An arginine on a helix sits at the middle of the site studied here, on an AbrB/MazE/SpoVT family DNA-binding domain-containing protein from Streptomyces. The binder is an antibody Fv with a heavy chain (HC) and a light chain (LC). Every complex is modeled and every outcome is predicted from those models, with nothing measured.

Target sequence: MNDGTPAQPRVVVEEPHDGRRRVRIDGEDVGVVVNAEELRRLLTRTGLTDEDTPVDDPRLIDWQGGGPDDWPAA

Starting design: VH: QVQLVQSGAEVKKPGASVKVSCKAFGYTKNVLLVHWVRQAPGQGLEWVGWINTNNGRTNYAQKFQGRVTMTRDTSISTAYMELSRLRSDDTAVYYCARFGGPYDPFSGFAYWGQGTMVTVSS VL: DIQMTQSPSSVSASVGDRVTIACRASQSVYSALNWYQQRPGKAPQLLIYAASNLLSGVPSRFSGSGSGTDFTLTINSLQPEDFATYYCQQDYTTPFTFGGGTKLEIK

Co-folded model of the target and the binder:
């Protein structure tokens, strides 16, 4: 079996619903955010990241349904 | 739910060091930071810093930089705060605190230890 | 560092009264503002997080409002068990600073 599959990102940012995205870490729901800055602060508060950690790193964060600039809402 | 249990009261002389422990019981997944907050008698609350119990990284308020050391022992789910070169104005109750878990928000300190009184007197 | 200024430092009120406590940040903390209740000899207890969200189990007579630099904790229909000291705290950036506290005394 080819073992070249990349490690799965620990953070999943689910697709937006009404401008809000659910965040999961290792499959666990850790909150809902409305922009990339809230995500950065949430991750810092959990201790998974520090303030300098980019939120667009695909090795860390799986952005579903659009990237960190995509927050379609009412 | 999380419970934080701290070590007992300490009486110290100026110039000594004190090490306070904070043991966590219950859910700790993705709640990696232990914060320390102190309160002098009759005074308000002052944030000391945090330790990441997963990787040992720390962040100290500038006021305590050089005098505080935070460590952890993951095998017993315990964080430590050591304050050196104690002086009388370090007399305070020292609390450990955490942000919430899956049933509480990752905003605000939902969980606090019972506090450890540290008295510094000559 | 972000300074948090609470007012008043103490307030005296009767059971049934509406009480408001103000908290001002020296710069914007957006909605990253929490309120705590502390009874004598006890650790603080979280009441409100992110400016306006009531923690589960906290009575609905407590509410928070505000954003940016100006925030308010309101207690509607004050009860005897509300006698305590109240603290605001920003958790926008470290060091996570607290207000000086407001002691609520029941007449």
């Amino acid at each position: 079996m080819n073992d070249g599959t990349p490690a799965q990102p620990r953070v999943v940012v689910e697709e937006p619903h009404d401008g809000r995205r659910r965040v999961r870490i290792d499959g666990e729901d850790v909150g809902v955010v409305v922009n990339a800055e809230e995500l950065r602060r949430l991750l810092t508060r959990t201790g998974l990241t520090d303030e300098d950690t980019p939120v667009d790193d695909p090795r860390l964060i799986d952005w579903q349904g659009g990237g960190p600039d995509d927050w379609p809402a009412a | 739910q999380v419970q934080l249990v701290q070590s007992g009261a300490e009486v110290k002389k100026p110039g000594a060091s004190v090490k306070v422990s904070c043991k966590a019981f219950g859910y700790t997944k993705n709640v990696l930071l232990v914060h320390w907050v102190r309160q002098a008698p009759g005074q308000g609350l002052e944030w000391v810093g945090w330790i990441n119990t997963n990787n040992g990284r720390t962040n100290y308020a500038q006021k305590f930089q050089g005098r505080v050391t935070m460590t952890r022992d993951t095998s017993i789910s315990t964080a430590y705060m050591e304050l050196s070169r104690l002086r009388s104005d370090d007399t305070a109750v020292y609390y450990c605190a955490r942000f919430g878990g899956p049933y509480d928000p990752f905003s605000g300190f939902a969980y606090w230890g019972q506090g450890t009184m540290v008295t510094v007197s000559s | 560092d972000i300074q948090m200024t609470q007012s008043p430092s103490s307030v005296s009120a009767s059971v049934g009264d509406r009480v408001t406590i103000a908290c001002r940040a020296s710069q914007s903390v957006y909605s990253a503002l929490n309120w705590y209740q502390q009874r004598p000899g006890k650790a603080p207890q979280l009441l409100i997080y992110a400016a306006s969200n009531l923690l589960s189990g906290v009575p609905s007579r407590f509410s928070g409002s505000g954003s940016g630099t100006d925030f308010t904790l309101t207690i509607n229909s004050l009860q005897p068990e509300d006698f305590a000291t109240y603290y605001c705290q920003q958790d926008y950036t470290t060091p996570f600073t607290f207000g000086g506290g407001t002691k609520l005394e029941i007449k």

Numbering is sequential along each chain. Binder residues are marked HC or LC, and all others, including that arginine, R45, belong to the target. Each design is made from the running best, initially the starting design, and compared with it.

## Design 1: HC position 33

What happens with L to Q at position 33, in the first HC binding loop?

Result: The mutation is predicted to be damaging. HC L33 rests against target R45 and G47, whereas the glutamine variant has no reliably modeled pose. A polar amide is probably a poor substitute for leucine's nonpolar surface here.

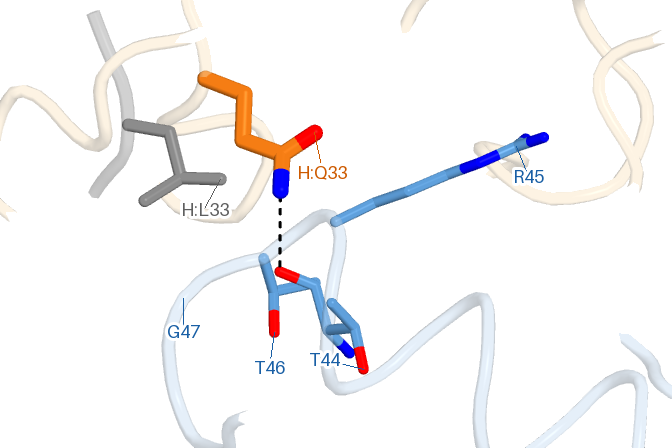
L to Q at HC position 33, with the old side chain gray, the new one orange, and target T44, R45, T46 and G47 blue. These views use one predicted model apiece and draw its polar contacts as dashes; the text counts only contacts that most of the models share.

## Design 2: HC position 32

How does the neighboring mutation, L to S at HC position 32, fare?

Result: It is predicted to be tolerated, leaving the running best unchanged. Both residues make a backbone-to-backbone hydrogen bond with target T46. Serine gives up leucine's packing against T46 and G47 but adds a hydrogen bond to the T46 backbone, which may offset the loss.

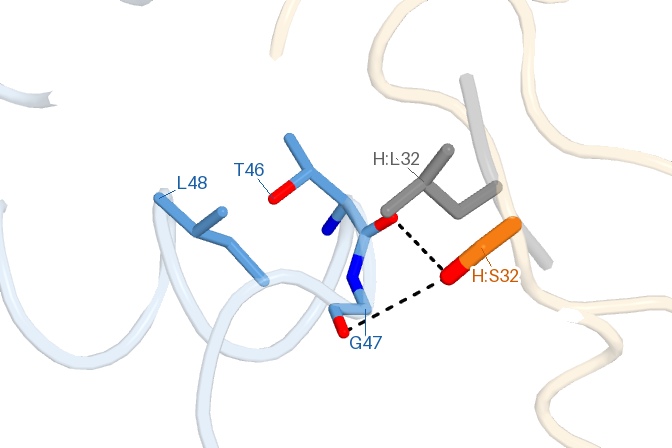
L to S at HC position 32, beside target T46, G47 and L48.

## Design 3: HC position 99

What does F to Y at position 99 do in the third HC binding loop?

Result: This mutation is predicted to diminish binding. HC F99 lies against target R45, and with tyrosine the complex cannot be modeled with confidence. Since the rings differ only by a hydroxyl, that group may lack room or a hydrogen-bonding partner.

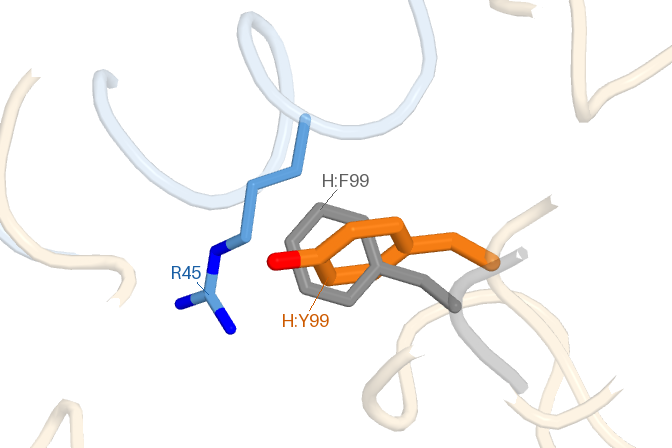
F to Y at HC position 99, next to target R45.

## Design 4: LC position 91

What follows from D to N at position 91, in the third LC binding loop?

Result: Binding is predicted to diminish. LC D91 forms a salt bridge with target R45, and the asparagine variant has no dependable placement on the target. Asparagine keeps roughly the same shape but is neutral, which suggests that the negative charge matters.

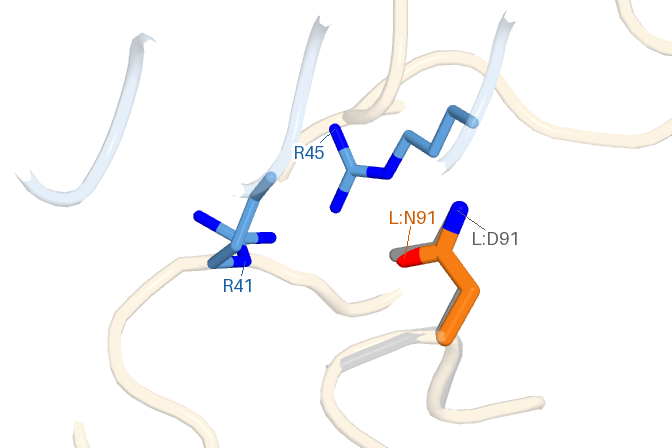
D to N at LC position 91, laid onto the earlier design's pose, with target R41 and R45.

## Design 5: HC position 106

How does the binder respond to F to G at HC position 106?

Result: Glycine is predicted to be damaging. HC F106 packs against target L42 while its backbone hydrogen bonds to R45. With glycine the pose is uncertain, plausibly because the packing surface is gone and the loop is more flexible.

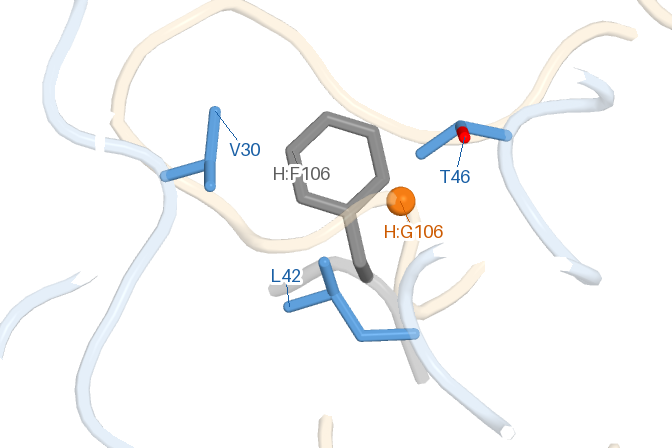
F to G at HC position 106, with target V30, L42 and T46.

## Design 6: LC position 30

What comes of Y to S at position 30, in the first LC binding loop?

Result: The mutation is predicted to boost binding, and this design becomes the running best. Neither residue keeps a consistent contact with the target. Elsewhere, HC Y103 comes to rest against target D29, but the contacts at the mutated position do not explain the gain.

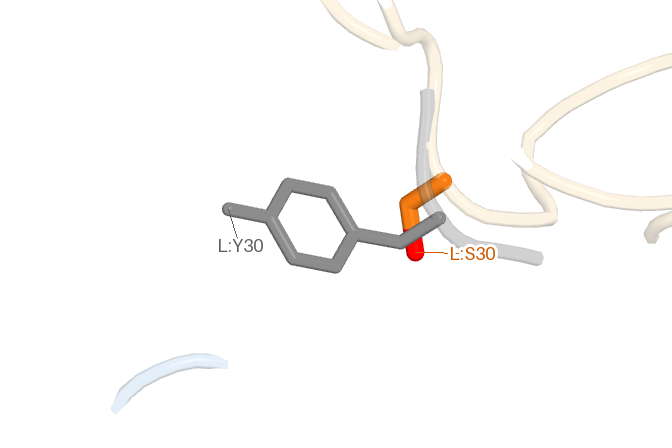
Y to S at LC position 30, with no target residue near enough to draw.

## Design 7: HC position 107

With LC S30 carried forward, what is the effect of S to I at HC position 107?

Result: Isoleucine is predicted to be advantageous and joins the running best. Either residue hydrogen bonds to target R45 through its backbone. Elsewhere, the hydrogen bond from HC N30 to target E28 and the packing of LC Y92 against target R41, both present at the start, reappear, while HC P105 loses contact with target V30. The benefit may be indirect, perhaps because a branched side chain restricts the loop's shape.

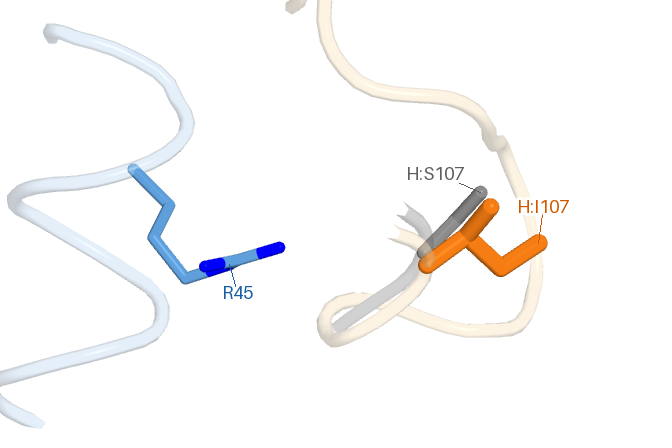
S to I at HC position 107, beside target R45.

## Design 8: HC position 106

What happens when this running best receives F to N at HC position 106?

Result: The mutation is predicted to be severely damaging. HC F106 now packs against target V33, E38, R41, L42 and R45, with a backbone hydrogen bond to R45. Asparagine trades all of this for hydrogen bonds to E38 and R41.

Elsewhere, HC L33 gains packing with target R45 and HC P102 with target V30, while LC Y92 leaves target R41. The new polar contacts apparently cannot replace a broad ring lying across the helix.

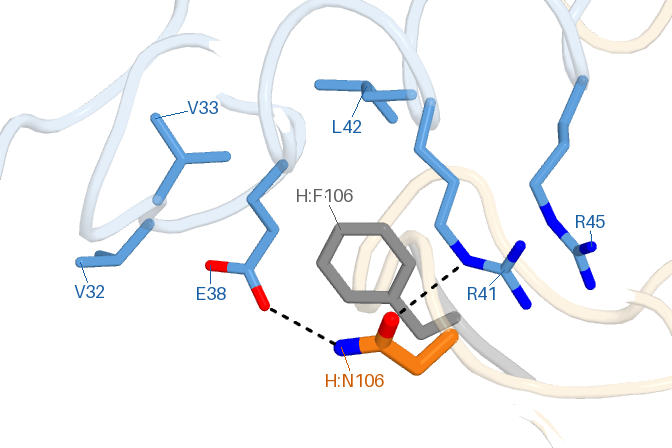
F to N at HC position 106, among target V33, E38, R41, L42 and R45.

## Design 9: HC position 54

How does N to E at position 54, in the second HC binding loop, turn out?

Result: It is predicted to boost binding and is carried forward with LC S30 and HC I107. HC N54 has no lasting target contact, whereas the longer, negatively charged glutamate forms a salt bridge with R10 in a target loop. That pairing likely outweighs the accompanying loss of LC Y92 packing against target R41.

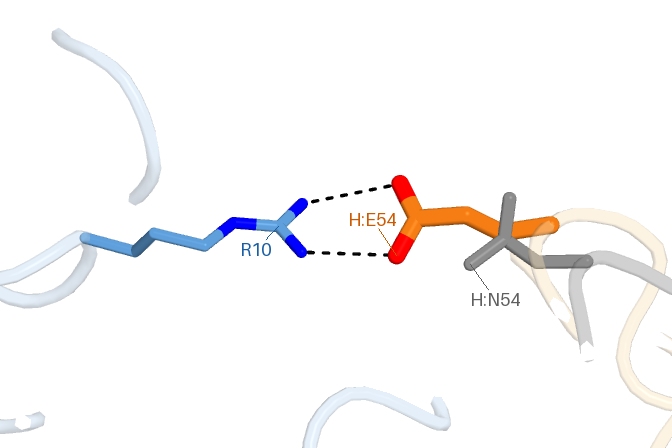
N to E at HC position 54, with target R10.

## Design 10: HC position 106

What about F to L at HC position 106?

Result: Leucine is predicted to diminish binding. It preserves the backbone hydrogen bond to target R45 but loses the ring's packing against V33, E38, R41 and R45. Taken with glycine and asparagine, this suggests that the position needs phenylalanine's size and flat shape as well as its nonpolar character.

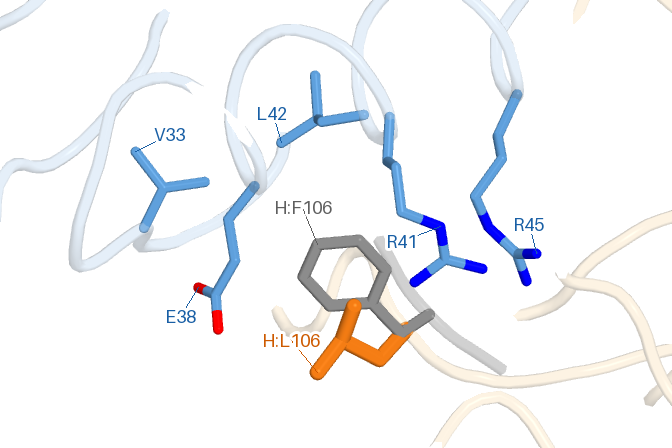
F to L at HC position 106, facing target V33, E38, R41, L42 and R45.

## Design 11: HC position 105

One residue earlier in the loop, what does P to W at HC position 105 bring?

Result: This mutation is predicted to be damaging. HC P105 sits against target L42 and hydrogen bonds to R45 through its backbone. Tryptophan keeps both interactions and adds packing with V33, E38, R41 and R45, while LC Y92 regains target R41.

The added contacts do not account for the outcome. One possibility is that proline's rigid ring holds the loop in a useful shape.

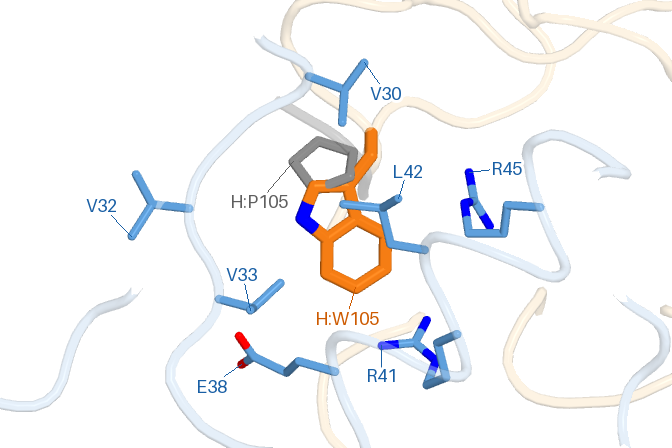
P to W at HC position 105, near target V33, E38, R41, L42 and R45.

## Design 12: HC position 103

How does Y to R at HC position 103 compare with the running best?

Result: Arginine is predicted to be tolerated, with no clear gain, so it is not kept. HC Y103 only grazes target D29, V30 and G31 in the running best. Arginine packs against D29 without forming a salt bridge, a reminder that nearby opposite charges do not always pair.

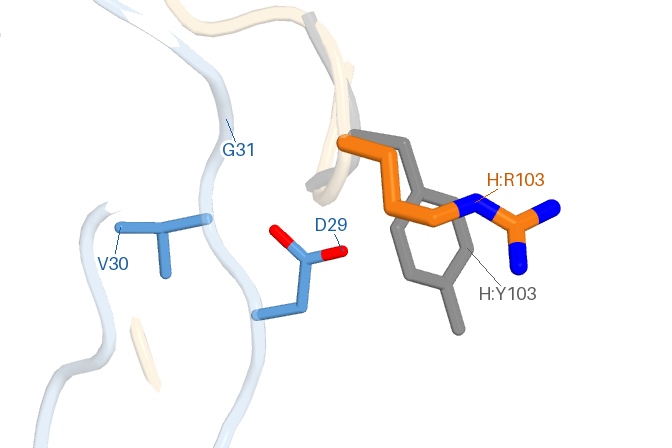
Y to R at HC position 103, alongside target D29, V30 and G31.

## Design 13: HC position 102

What is the effect of P to E at HC position 102?

Result: Predicted binding stays about level, and the running best stands. HC P102 just brushes target D29, V30 and G31, and glutamate finds no stable partner. Elsewhere, LC Y92 packs against target R41, and LC T93 and the backbone of LC T94 hydrogen bond to target E51, without evident net benefit.

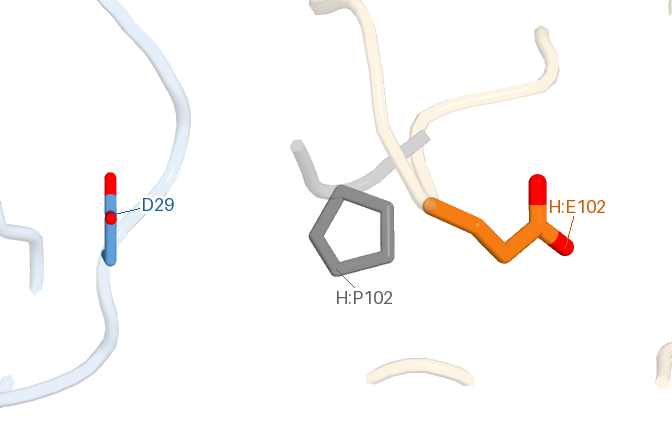
P to E at HC position 102, near target D29.

## Design 14: LC position 30

What happens with S to F at LC position 30?

Result: The mutation is predicted to be tolerated, and serine stays in the running best. Neither side chain engages the target consistently. Because phenylalanine does about as well as serine, the earlier gain from replacing tyrosine is hard to attribute simply to removing a bulky ring.

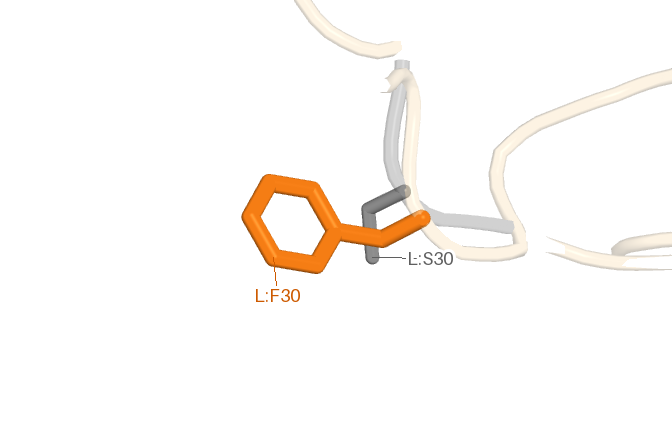
S to F at LC position 30, with no target residue within drawing range.

## Design 15: LC position 91

How does the interface take D to L at LC position 91?

Result: Binding is predicted to diminish sharply. In the running best, LC D91 forms salt bridges with target R41 and R45, plus a backbone hydrogen bond to R41. Leucine makes only glancing contact with R45.

HC F106 also loses its packing against both arginines, and HC I107 loses its backbone hydrogen bond to target R45, although LC T93 gains a hydrogen bond to target E51. The aspartate may hold the arginines where the HC loop can meet them.

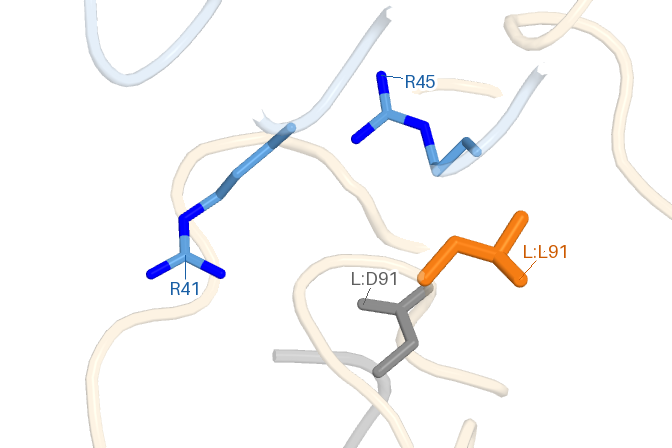
D to L at LC position 91, opposite target R41 and R45.

## Design 16: HC position 30

What does N to T at HC position 30 do?

Result: Threonine is predicted to be tolerated but does not displace the running best. HC N30 hydrogen bonds to target E28 and the backbone of I25, and packs against I25 and V30. Threonine loses the bond to I25, keeps the rest and adds packing with E28, apparently an even exchange.

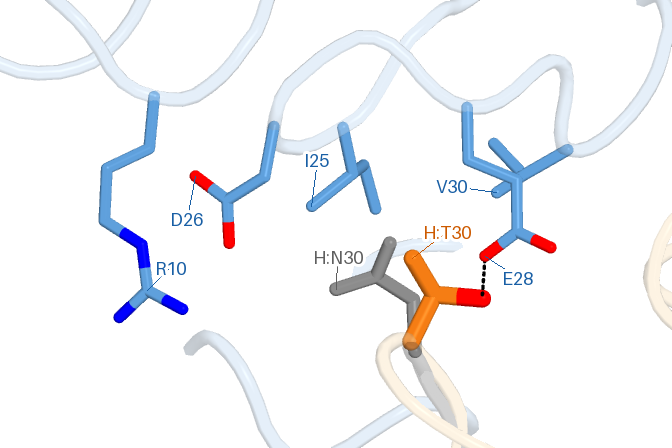
N to T at HC position 30, with target I25, E28 and V30.

## Design 17: HC position 30

And how does N to L at HC position 30 fare?

Result: Little change in binding is predicted, so asparagine stays. Leucine gives up asparagine's hydrogen bonds and lies against target I25, E28 and V30, while HC K29 gains a salt bridge with target E28. Together with threonine, this suggests that no particular side-chain hydrogen bond is essential here.

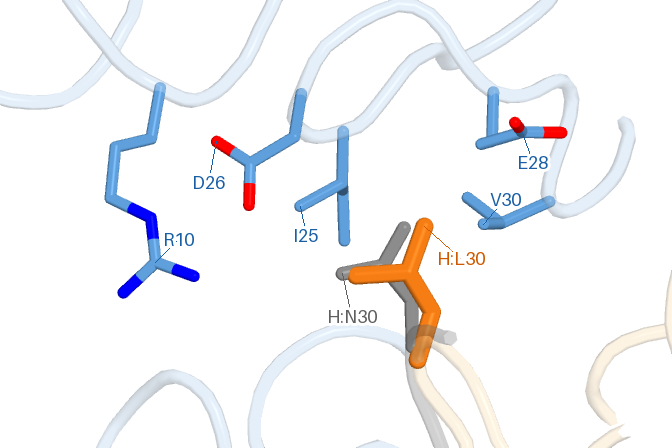
N to L at HC position 30, against target I25, E28 and V30.

## What this target wants

The overall best is design 9, which combines Y to S at LC position 30, S to I at HC position 107 and N to E at HC position 54. It is predicted to bind far better than the starting design, and its interface is modeled with confidence.

Final design: VH: QVQLVQSGAEVKKPGASVKVSCKAFGYTKNVLLVHWVRQAPGQGLEWVGWINTENGRTNYAQKFQGRVTMTRDTSISTAYMELSRLRSDDTAVYYCARFGGPYDPFIGFAYWGQGTMVTVSS VL: DIQMTQSPSSVSASVGDRVTIACRASQSVSSALNWYQQRPGKAPQLLIYAASNLLSGVPSRFSGSGSGTDFTLTINSLQPEDFATYYCQQDYTTPFTFGGGTKLEIK

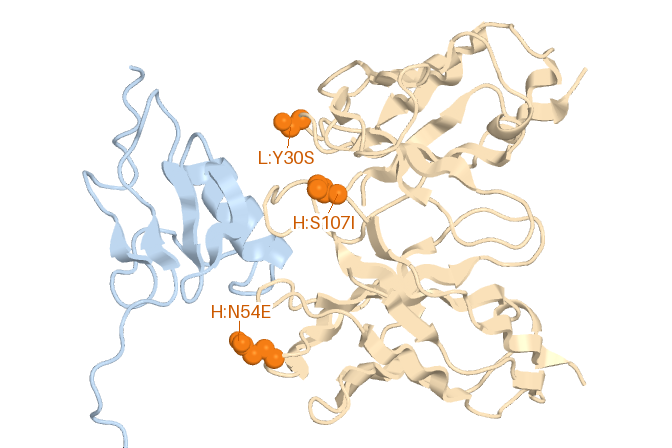
The whole final complex, with the target pale blue, the binder pale orange and the side chains that differ from the start as orange spheres.

The predictions favor a binder that surrounds target R45. An aspartate at LC 91 pairs with it and with target R41, phenylalanines at HC 99 and HC 106 pack against it, and the backbone of HC 105 to 107 supplies hydrogen bonds. Proline at HC 105 and isoleucine at HC 107 are preferred, possibly for loop shape, as is leucine at HC 33 beside target G47.

Around this core, the models favor complementary charges, with HC E54 facing target R10. HC R57 likewise pairs with target D50, and HC N52 hydrogen bonds to the backbone of target G47, though no mutation tests either. Serine is preferred to tyrosine at LC 30 for unclear reasons, and phenylalanine does about as well as serine. HC positions 30, 32, 102 and 103 accept the substitutions tried.

The predictions argue against removing the charge at LC 91, replacing the ring at HC 106 with a smaller side chain, adding polar groups at HC 33 or HC 99, and trading the proline at HC 105 for tryptophan, even though tryptophan touches more of the target.